The target is a bacterial DUF3168 domain-containing protein.

Target sequence: MLPPIYTWLKASNAVKAIIGNTPRAYRHGEAPQDVTQPYVTWALVAGVPDNQLSSTPPSDRYTVQVDCWHTTDKGVEDLAKAVRNAIEPNAHLTAIPVNNRDPETKLYRIALQFDVLQTR

Starting binder sequence: SIREQIARLLEFHRKNVSKYGRFLYEGEKKGLITREQAIAMYRRSLRQFRRQLRQLLRKEAAQ

Folding the sequences together gives this model.
């Protein structure tokens, strides 16, 4: 079962205040081409250690990257804080792989990496 | 600046390393991960930190 990133974001009033009550949060590759900023995307991180060809693990264990996109530097920081607060009750922030302005889109991007451990 | 990015990375790591250790320990005790998986996850976190730091230090040296 995939971690319920959308559900956690939708439960947060702080996130919804920034990206809407039906929050603009998409699995990677599913955001509309003309998506309204600000928005969030998320994906499982490729290259999971322990060779994922083995059978079922004892629990659901995921590494997830959640990308925050905004037109301003302050806006992306505020969005990332809200997203972190919404997800951290259920996960642990392990890294911030990206914090810059994307040169192609000119949008500010903060990527948050979380480990999620879920009981089955 | 690159210097500020390095400082932020070091502070994040310093504040976060023990919290991550506790997170993994609790996951192991609850049976959510094995001891081997917890060790692997912790080591992966350290490798990622070292990679990020190395990349920033290279950028600083190049400016």
């Amino acid at each position: 079962m995939l971690p319920p990133i959308y559900t956690w974001l939708k439960a947060s009033n702080a996130v919804k205040a920034i990206i809407g009550n039906t929050p603009r949060a998409y699995r990677h590759g599913e955001a509309p081409q003309d998506v309204t900023q600000p928005y969030v995307t998320w994906a499982l991180v490729a290259g999971v250690p322990d060779n994922q060809l083995s059978s079922t693990p004892p629990s659901d264990r995921y590494t997830v990257q959640v990308d925050c996109w905004h037109t301003t530097d302050k806006g992306v920081e505020d969005l990332a804080k809200a997203v972190r607060n919404a997800i951290e009750p259920n996960a642990h922030l392990t890294a911030i792989p990206v914090n810059n302005r994307d040169p192609e889109t000119k949008l500010y991007r903060i990527a948050l990496q979380f480990d999620v451990l879920q009981t089955r | 600046s690159i210097r500020e990015q390095i400082a932020r990375l070091l502070e994040f790591h310093r504040k976060n390393v023990s919290k991550y250790g506790r997170f993994l320990y609790e996951g192991e005790k609850k049976g959510l991960i094995t001891r081997e998986q917890a060790i692997a996850m912790y080591r992966r976190s350290l490798r990622q930190f070292r990679r990020q730091l190395r990349q920033l230090l290279r950028k600083e040296a190049a400016q």

All structures and binding effects described here are computed predictions, not measurements.

Problem: The starting binder has no reliably modelled position on the target. Determine whether predicted binding rises after two replacements in its first helix, phenylalanine 12 to methionine and phenylalanine 23 to leucine.

Solution: No, it falls. The variant also fails to settle into a convincing pose, so there are no contacts to explain the drop. The starting design remains the current lead.

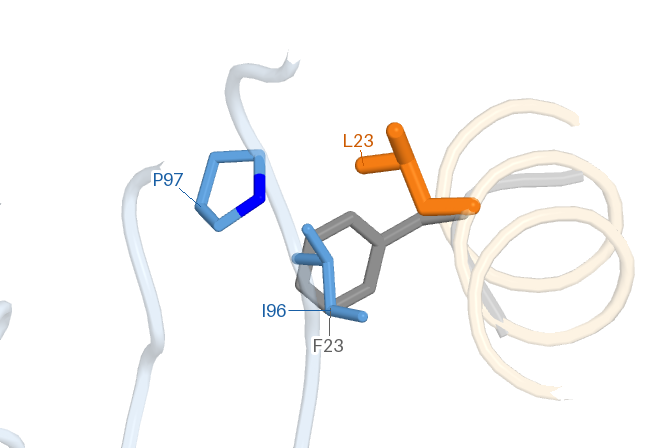
Phenylalanine 23 to leucine near target Ile96 and Pro97, with the old binder laid onto the new pose, the old side chain in gray, the new in orange and target residues in blue. The close-ups each come from a single predicted structure, whose polar contacts are dashed; the text counts only contacts that most of the models share.

Problem: Neither Tyr20, in the binder's first helix, nor Arg44, in its second, has known partners yet. How does predicted affinity change with tyrosine 20 to glutamate and arginine 44 to alanine?

Solution: Predicted affinity falls, and both replacements are dropped. The pair makes the binder more negative and removes two large side chains, but with the pose still uncertain, the cause is unclear.

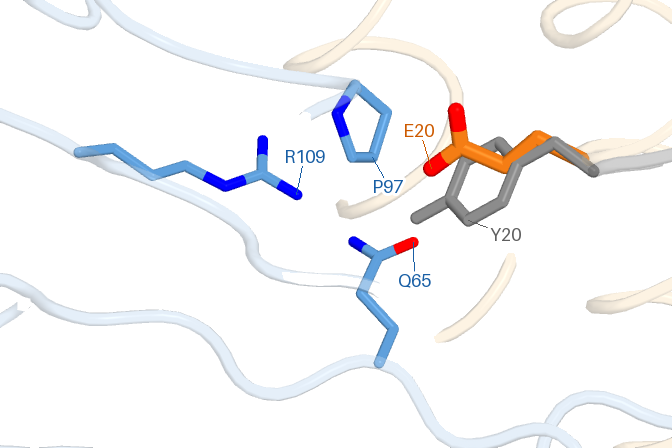
Tyrosine 20 to glutamate near target Gln65, Pro97 and Arg109, with the old binder laid onto the new pose.

Problem: Binder Ser45 sits in the second helix, with no contacts that can be trusted. Is serine 45 to valine a gain-of-affinity replacement?

Solution: Yes, predicted affinity improves, and this variant becomes the current lead. The binder now has a credible pose, with Val45 resting against Thr94 on a target strand. Threonine carries a methyl group as well as a hydroxyl, so valine probably offers it a better nonpolar partner than serine does.

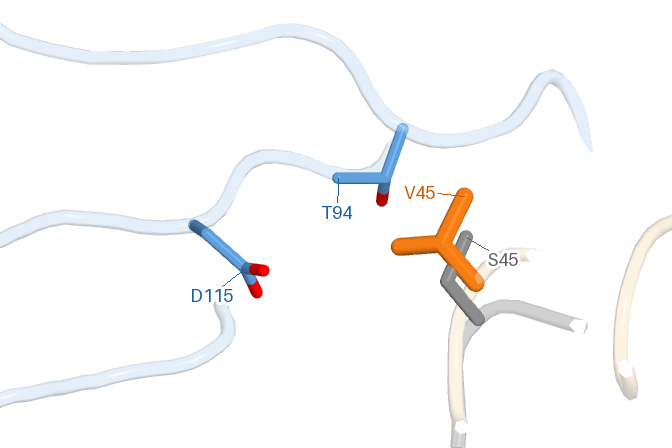
Serine 45 to valine, with target Thr94 and Asp115.

Problem: Gly27, in the binder's first helix, just grazes target Leu117. Does glycine 27 to valine strengthen binding?

Solution: No, predicted binding gets weaker, and the pose becomes unreliable again. Valine branches close to the backbone and may be too bulky for this spot. The current lead keeps Gly27.

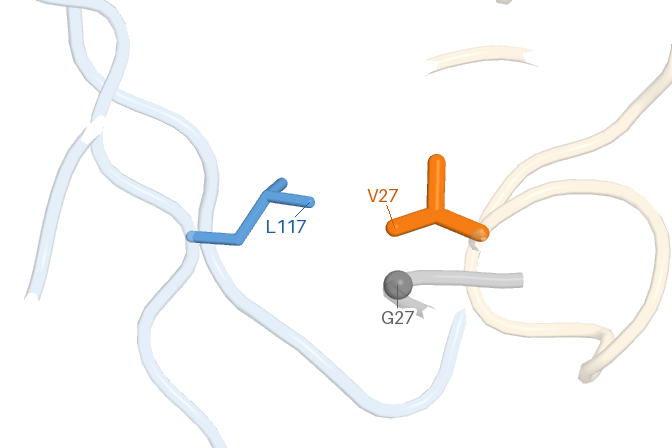
Glycine 27 to valine, with target Leu117.

Problem: Phe23, in the binder's first helix, lies against target Ala91, His92, Asp115 and Leu117. Is binding diminished by phenylalanine 23 to tryptophan?

Solution: No, it is predicted to be greatly enhanced. Trp23 meets the same target residues, so the likely explanation is that its larger double ring covers the patch more fully. It joins Val45 in the current lead.

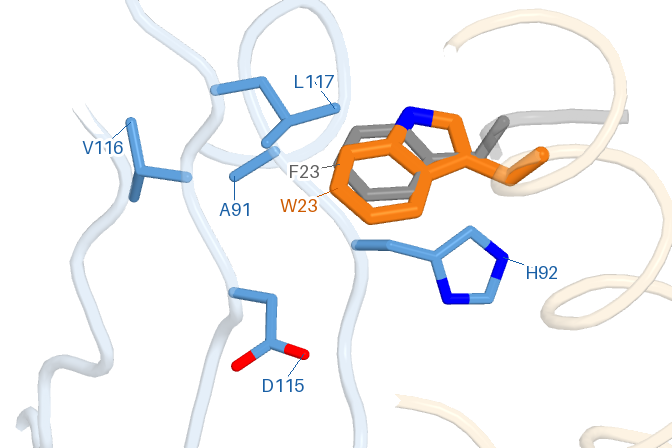
Phenylalanine 23 to tryptophan, with target Ala91, His92, Asp115, Val116 and Leu117.

Problem: Leu32, in the binder's loop, makes a backbone hydrogen bond to target Ser59 and nestles against Ser59, Leu117 and Thr119. Binder Arg44 hydrogen-bonds to target Thr63 and forms a salt bridge with Asp115. Determine whether binding rises after leucine 32 to alanine and arginine 44 to glutamine.

Solution: No, predicted binding falls sharply, and the pair is rejected. Ala32 keeps only the backbone bond, while Gln44 merely brushes target Arg61. Binder Ile33 and Gln37 come away from Arg61, although binder Glu36 picks up target Leu53. Lost packing and the lost charge pair are both plausible causes, and this step cannot separate them.

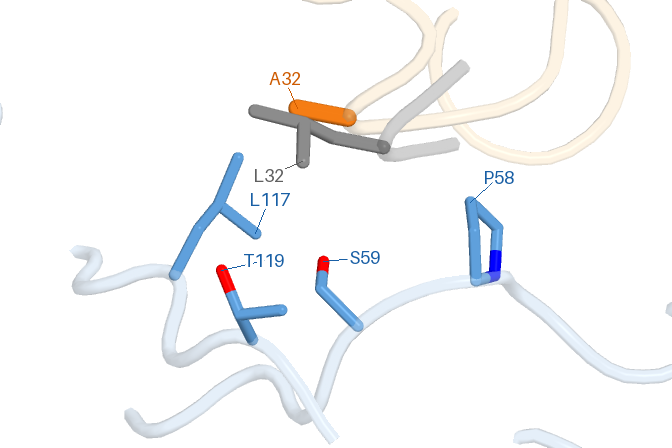
Leucine 32 to alanine, with target Pro58, Ser59, Leu117 and Thr119.

Problem: Asn16, in the binder's first helix, hydrogen-bonds to the backbone of target Leu93. What happens to predicted affinity with asparagine 16 to aspartate?

Solution: It falls, so Asn16 stays. Asp16 trades that bond for a salt bridge with target Arg84, and binder Tyr20 gains a backbone hydrogen bond to target His92. However, the new negative charge lies close to target Glu88. That repulsion, along with the cost of pulling a charge out of water, may outweigh the gains.

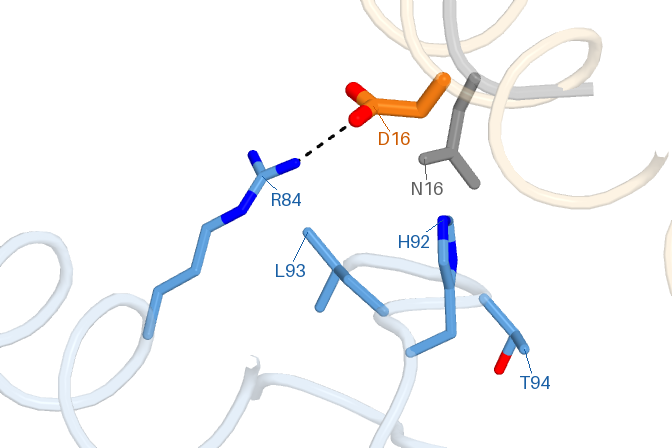
Asparagine 16 to aspartate, with target Arg84, His92, Leu93 and Thr94.

Problem: Arg8, in the binder's first helix, only skims target Asn99, while binder Leu32 contacts Ser59, Leu117 and Thr119. Do arginine 8 to leucine and leucine 32 to asparagine together give a gain in affinity?

Solution: No, they greatly reduce predicted affinity, and the model can no longer place the binder with confidence. Polar asparagine may be a poor stand-in for leucine's packing, but the change at position 8 could also contribute. Neither is kept.

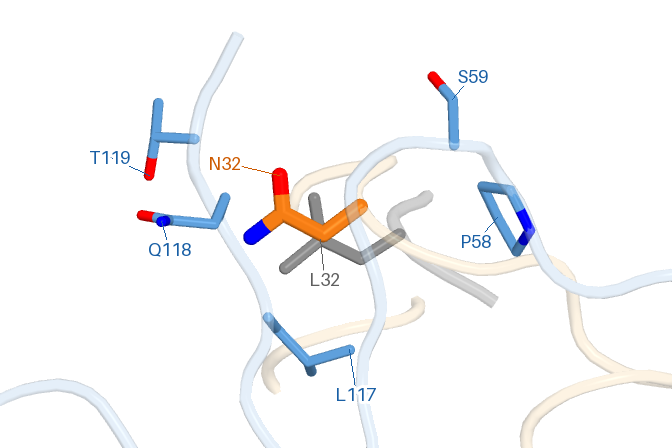
Leucine 32 to asparagine, with target Pro58, Ser59, Leu117, Gln118 and Thr119.

Problem: Arg51, in the binder's second helix, makes no lasting contact with the target. Does arginine 51 to glutamate strengthen binding?

Solution: No, predicted binding stays about the same. Glu51 finds no regular partner either, which probably explains why reversing the charge matters so little. The current lead is unchanged.

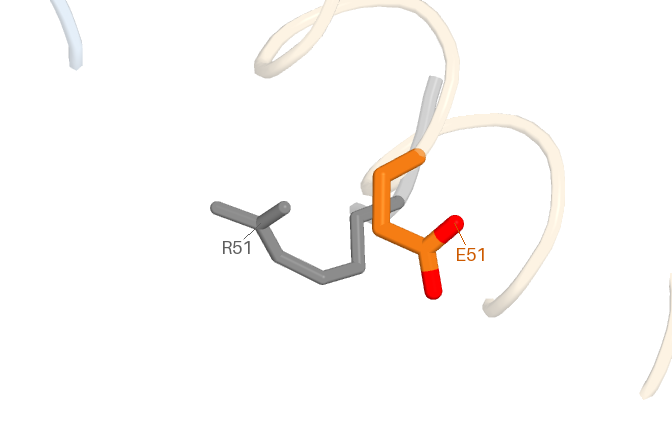
Arginine 51 to glutamate, with no target residue near enough to draw.

Problem: Phe12, in the binder's first helix, lies along target Leu93, Thr94, Ala95 and Ile96, and binder Arg44 engages Thr63 and Asp115. Is binding diminished in the variant with phenylalanine 12 to tyrosine and arginine 44 to lysine?

Solution: Yes, predicted binding is greatly diminished, and no dependable pose remains. Both replacements look conservative, yet tyrosine adds a hydroxyl to a packed ring, and lysine lacks arginine's broad, flat hydrogen-bonding group. Either could be responsible, and both are discarded.

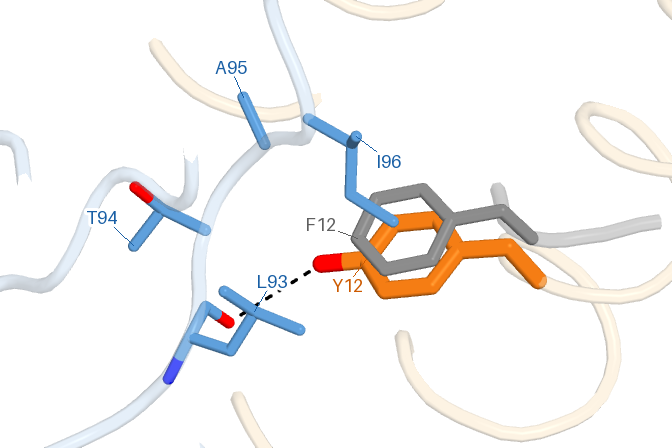
Phenylalanine 12 to tyrosine, with target Leu93, Thr94, Ala95 and Ile96.

Problem: In the binder's first helix, Val17 has no consistent target contact and Gly27 lightly touches target Leu117. Determine whether binding rises after valine 17 to serine and glycine 27 to alanine.

Solution: Yes, predicted binding rises, and both enter the current lead. Ser17 stays clear of the target and Ala27 still only grazes Leu117. The new contacts appear on the binder's second helix, where Gln37 hydrogen-bonds to target Arg61 and Met41 leans against it. Alanine may steady the first helix without valine's bulk, but neither replacement can be credited alone.

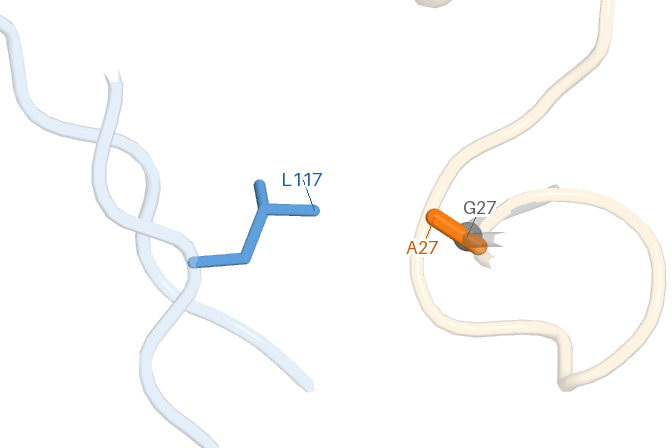
Glycine 27 to alanine, with target Leu117.

Problem: In the current lead, binder Leu32 rests on target Ser59 and keeps its backbone hydrogen bond there. What change in predicted affinity results from leucine 32 to lysine?

Solution: Predicted affinity falls, and leucine stays. Lys32 retains the backbone bond but loses the packing, and binder Gln37 loses its hydrogen bond to target Arg61. A positive side chain may sit less comfortably here than a nonpolar one, unsettling nearby contacts.

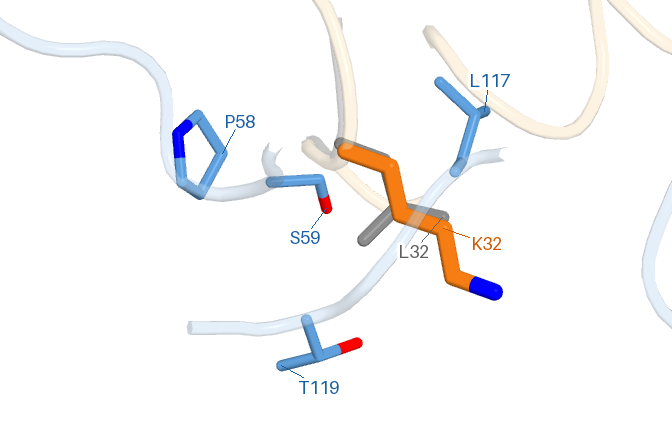
Leucine 32 to lysine, with target Pro58, Ser59, Leu117 and Thr119.

Problem: Binder Asn16 still hydrogen-bonds to the backbone of target Leu93. Is asparagine 16 to leucine a gain-of-affinity replacement?

Solution: No, predicted affinity is essentially unchanged, so the current lead stands. Leu16 cannot form that bond but settles against target Thr94, apparently an even trade. This suggests that aspartate's earlier problem is its charge more than the missing bond.

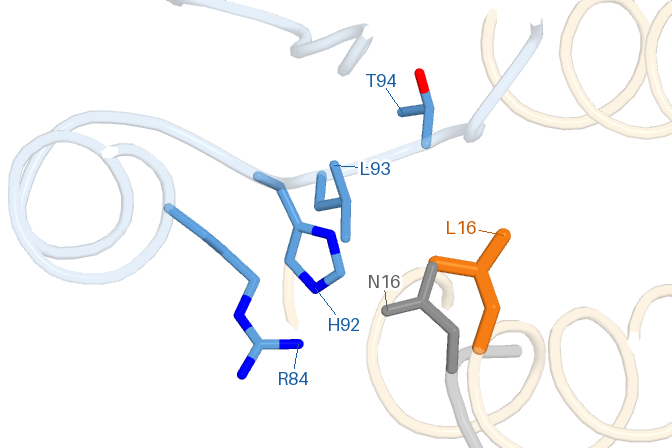
Asparagine 16 to leucine, with target Arg84, His92, Leu93 and Thr94.

Problem: The ring of binder Phe12 spans the target strand from Leu93 to Ile96. Does phenylalanine 12 to isoleucine strengthen binding?

Solution: No, predicted binding gets much weaker, and Phe12 is retained. Ile12 reaches only Ile96. Binder Tyr20 stops packing against target Asp115, and at target Arg61 both the packing of binder Ile33 and the hydrogen bond from Gln37 disappear. A new hydrogen bond from binder Asn16 to target Arg84 does not compensate. The broad ring seems to seat the whole binder in a way that a smaller, branched side chain cannot.

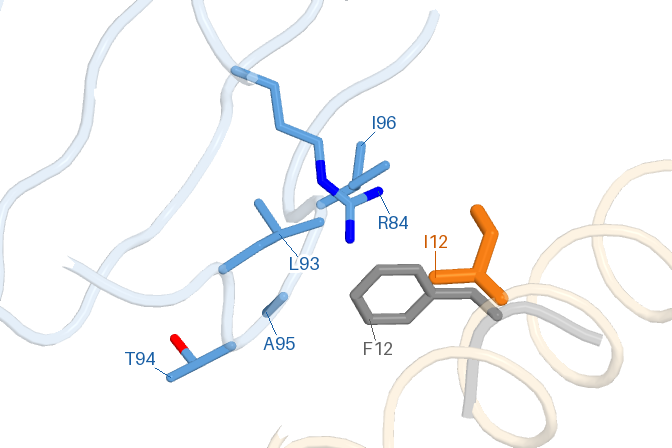
Phenylalanine 12 to isoleucine, with target Arg84, Leu93, Thr94, Ala95 and Ile96.

Problem: Tyr25, in the binder's first helix, has no regular target partner, while binder Leu32 sits against target Ser59. Is binding diminished by tyrosine 25 to arginine together with leucine 32 to lysine?

Solution: Yes, predicted binding is diminished, and neither is adopted. Arg25 stays away from the target, Lys32 makes only glancing contact with target Pro58 and Ser59, and the bond from binder Gln37 to target Arg61 is lost again. Lysine alone already lowers predicted affinity, so Arg25 evidently does not rescue it.

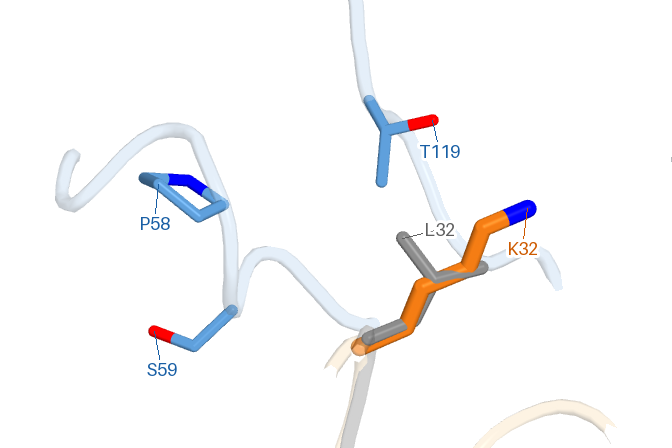
Leucine 32 to lysine, with target Pro58, Ser59 and Thr119.

Problem: Binder Leu32 meets target Ser59 through both packing and a backbone hydrogen bond. Determine whether binding rises after leucine 32 to tyrosine.

Solution: No, predicted binding falls, and leucine is kept. Tyr32 preserves the backbone bond but packs against target Thr119 instead, and binder Gln37 no longer hydrogen-bonds to target Arg61. The large, rigid ring may nudge the loop and the nearby end of the second helix out of place.

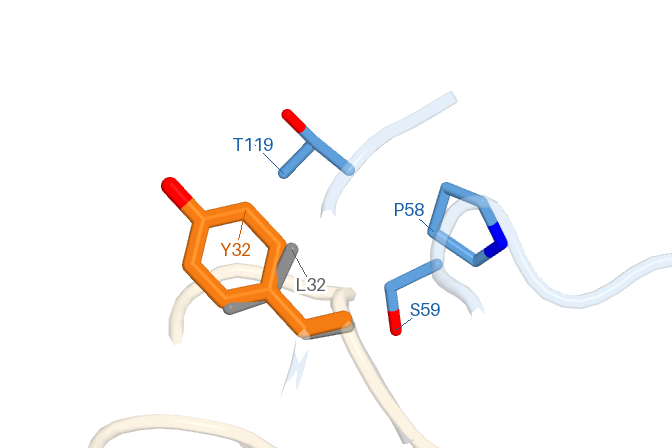
Leucine 32 to tyrosine, with target Pro58, Ser59 and Thr119.

Problem: With binder Leu32 still resting on target Ser59, how does predicted affinity respond to leucine 32 to methionine?

Solution: Predicted affinity holds about steady, and the current lead stays. Met32 keeps the backbone bond and shifts its packing to target Leu117. Binder Met41 comes off target Arg61, but the hydrogen bond from Gln37 survives. Being nonpolar, flexible and near leucine in size, methionine probably fits with little disturbance.

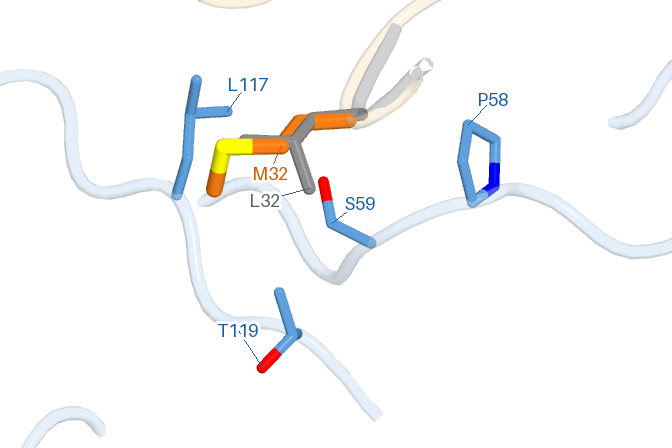
Leucine 32 to methionine, with target Pro58, Ser59, Leu117 and Thr119.

The best design overall carries valine 17 to serine, phenylalanine 23 to tryptophan, glycine 27 to alanine and serine 45 to valine. It is predicted to bind far better than the starting design, with a confidently modelled interface.

Final binder sequence: SIREQIARLLEFHRKNSSKYGRWLYEAEKKGLITREQAIAMYRRVLRQFRRQLRQLLRKEAAQ

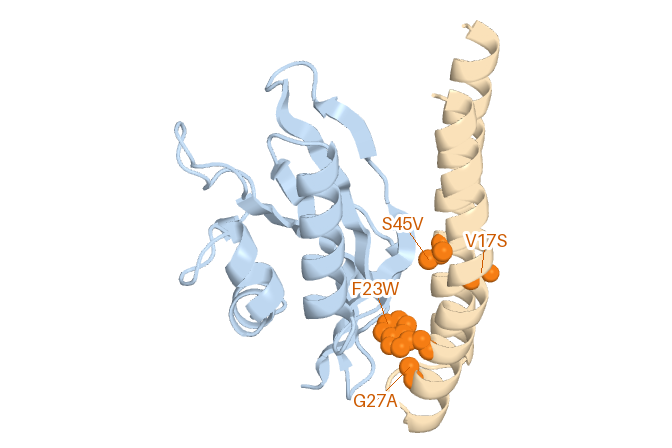
The final complex, with the target in pale blue, the binder in pale orange and side chains that differ from the start as orange spheres.

Against this target, the predictions favor a binder that lays aromatic side chains across a surface made mostly of strands. Binder Phe12 covers target Leu93 to Ile96, and Trp23 covers Ala91, His92, Asp115 and Leu117. These positions show the largest effects of any single replacements. Between them, binder Tyr20 packs against target His92, Thr94 and Asp115 and hydrogen-bonds to Asp115.

On the binder's second helix, the predictions favor a small nonpolar valine at position 45, facing target Thr94. They also support keeping Arg44 paired with target Asp115 and Thr63, although it is only ever replaced alongside another residue. Binder Ile33, Gln37 and Met41 gather around target Arg61, and several weaker variants lose contacts there. Binder Gln48 rests on target Ala95, and Gln52 hydrogen-bonds to the backbone of Ile96.

Elsewhere on the binder, the modelled preferences are a medium-sized nonpolar side chain at loop position 32, an uncharged one such as asparagine or leucine at 16, and a small one at 27. Position 51 tolerates either charge. The predictions argue against isoleucine at 12, aspartate at 16, valine at 27, and lysine or tyrosine at 32.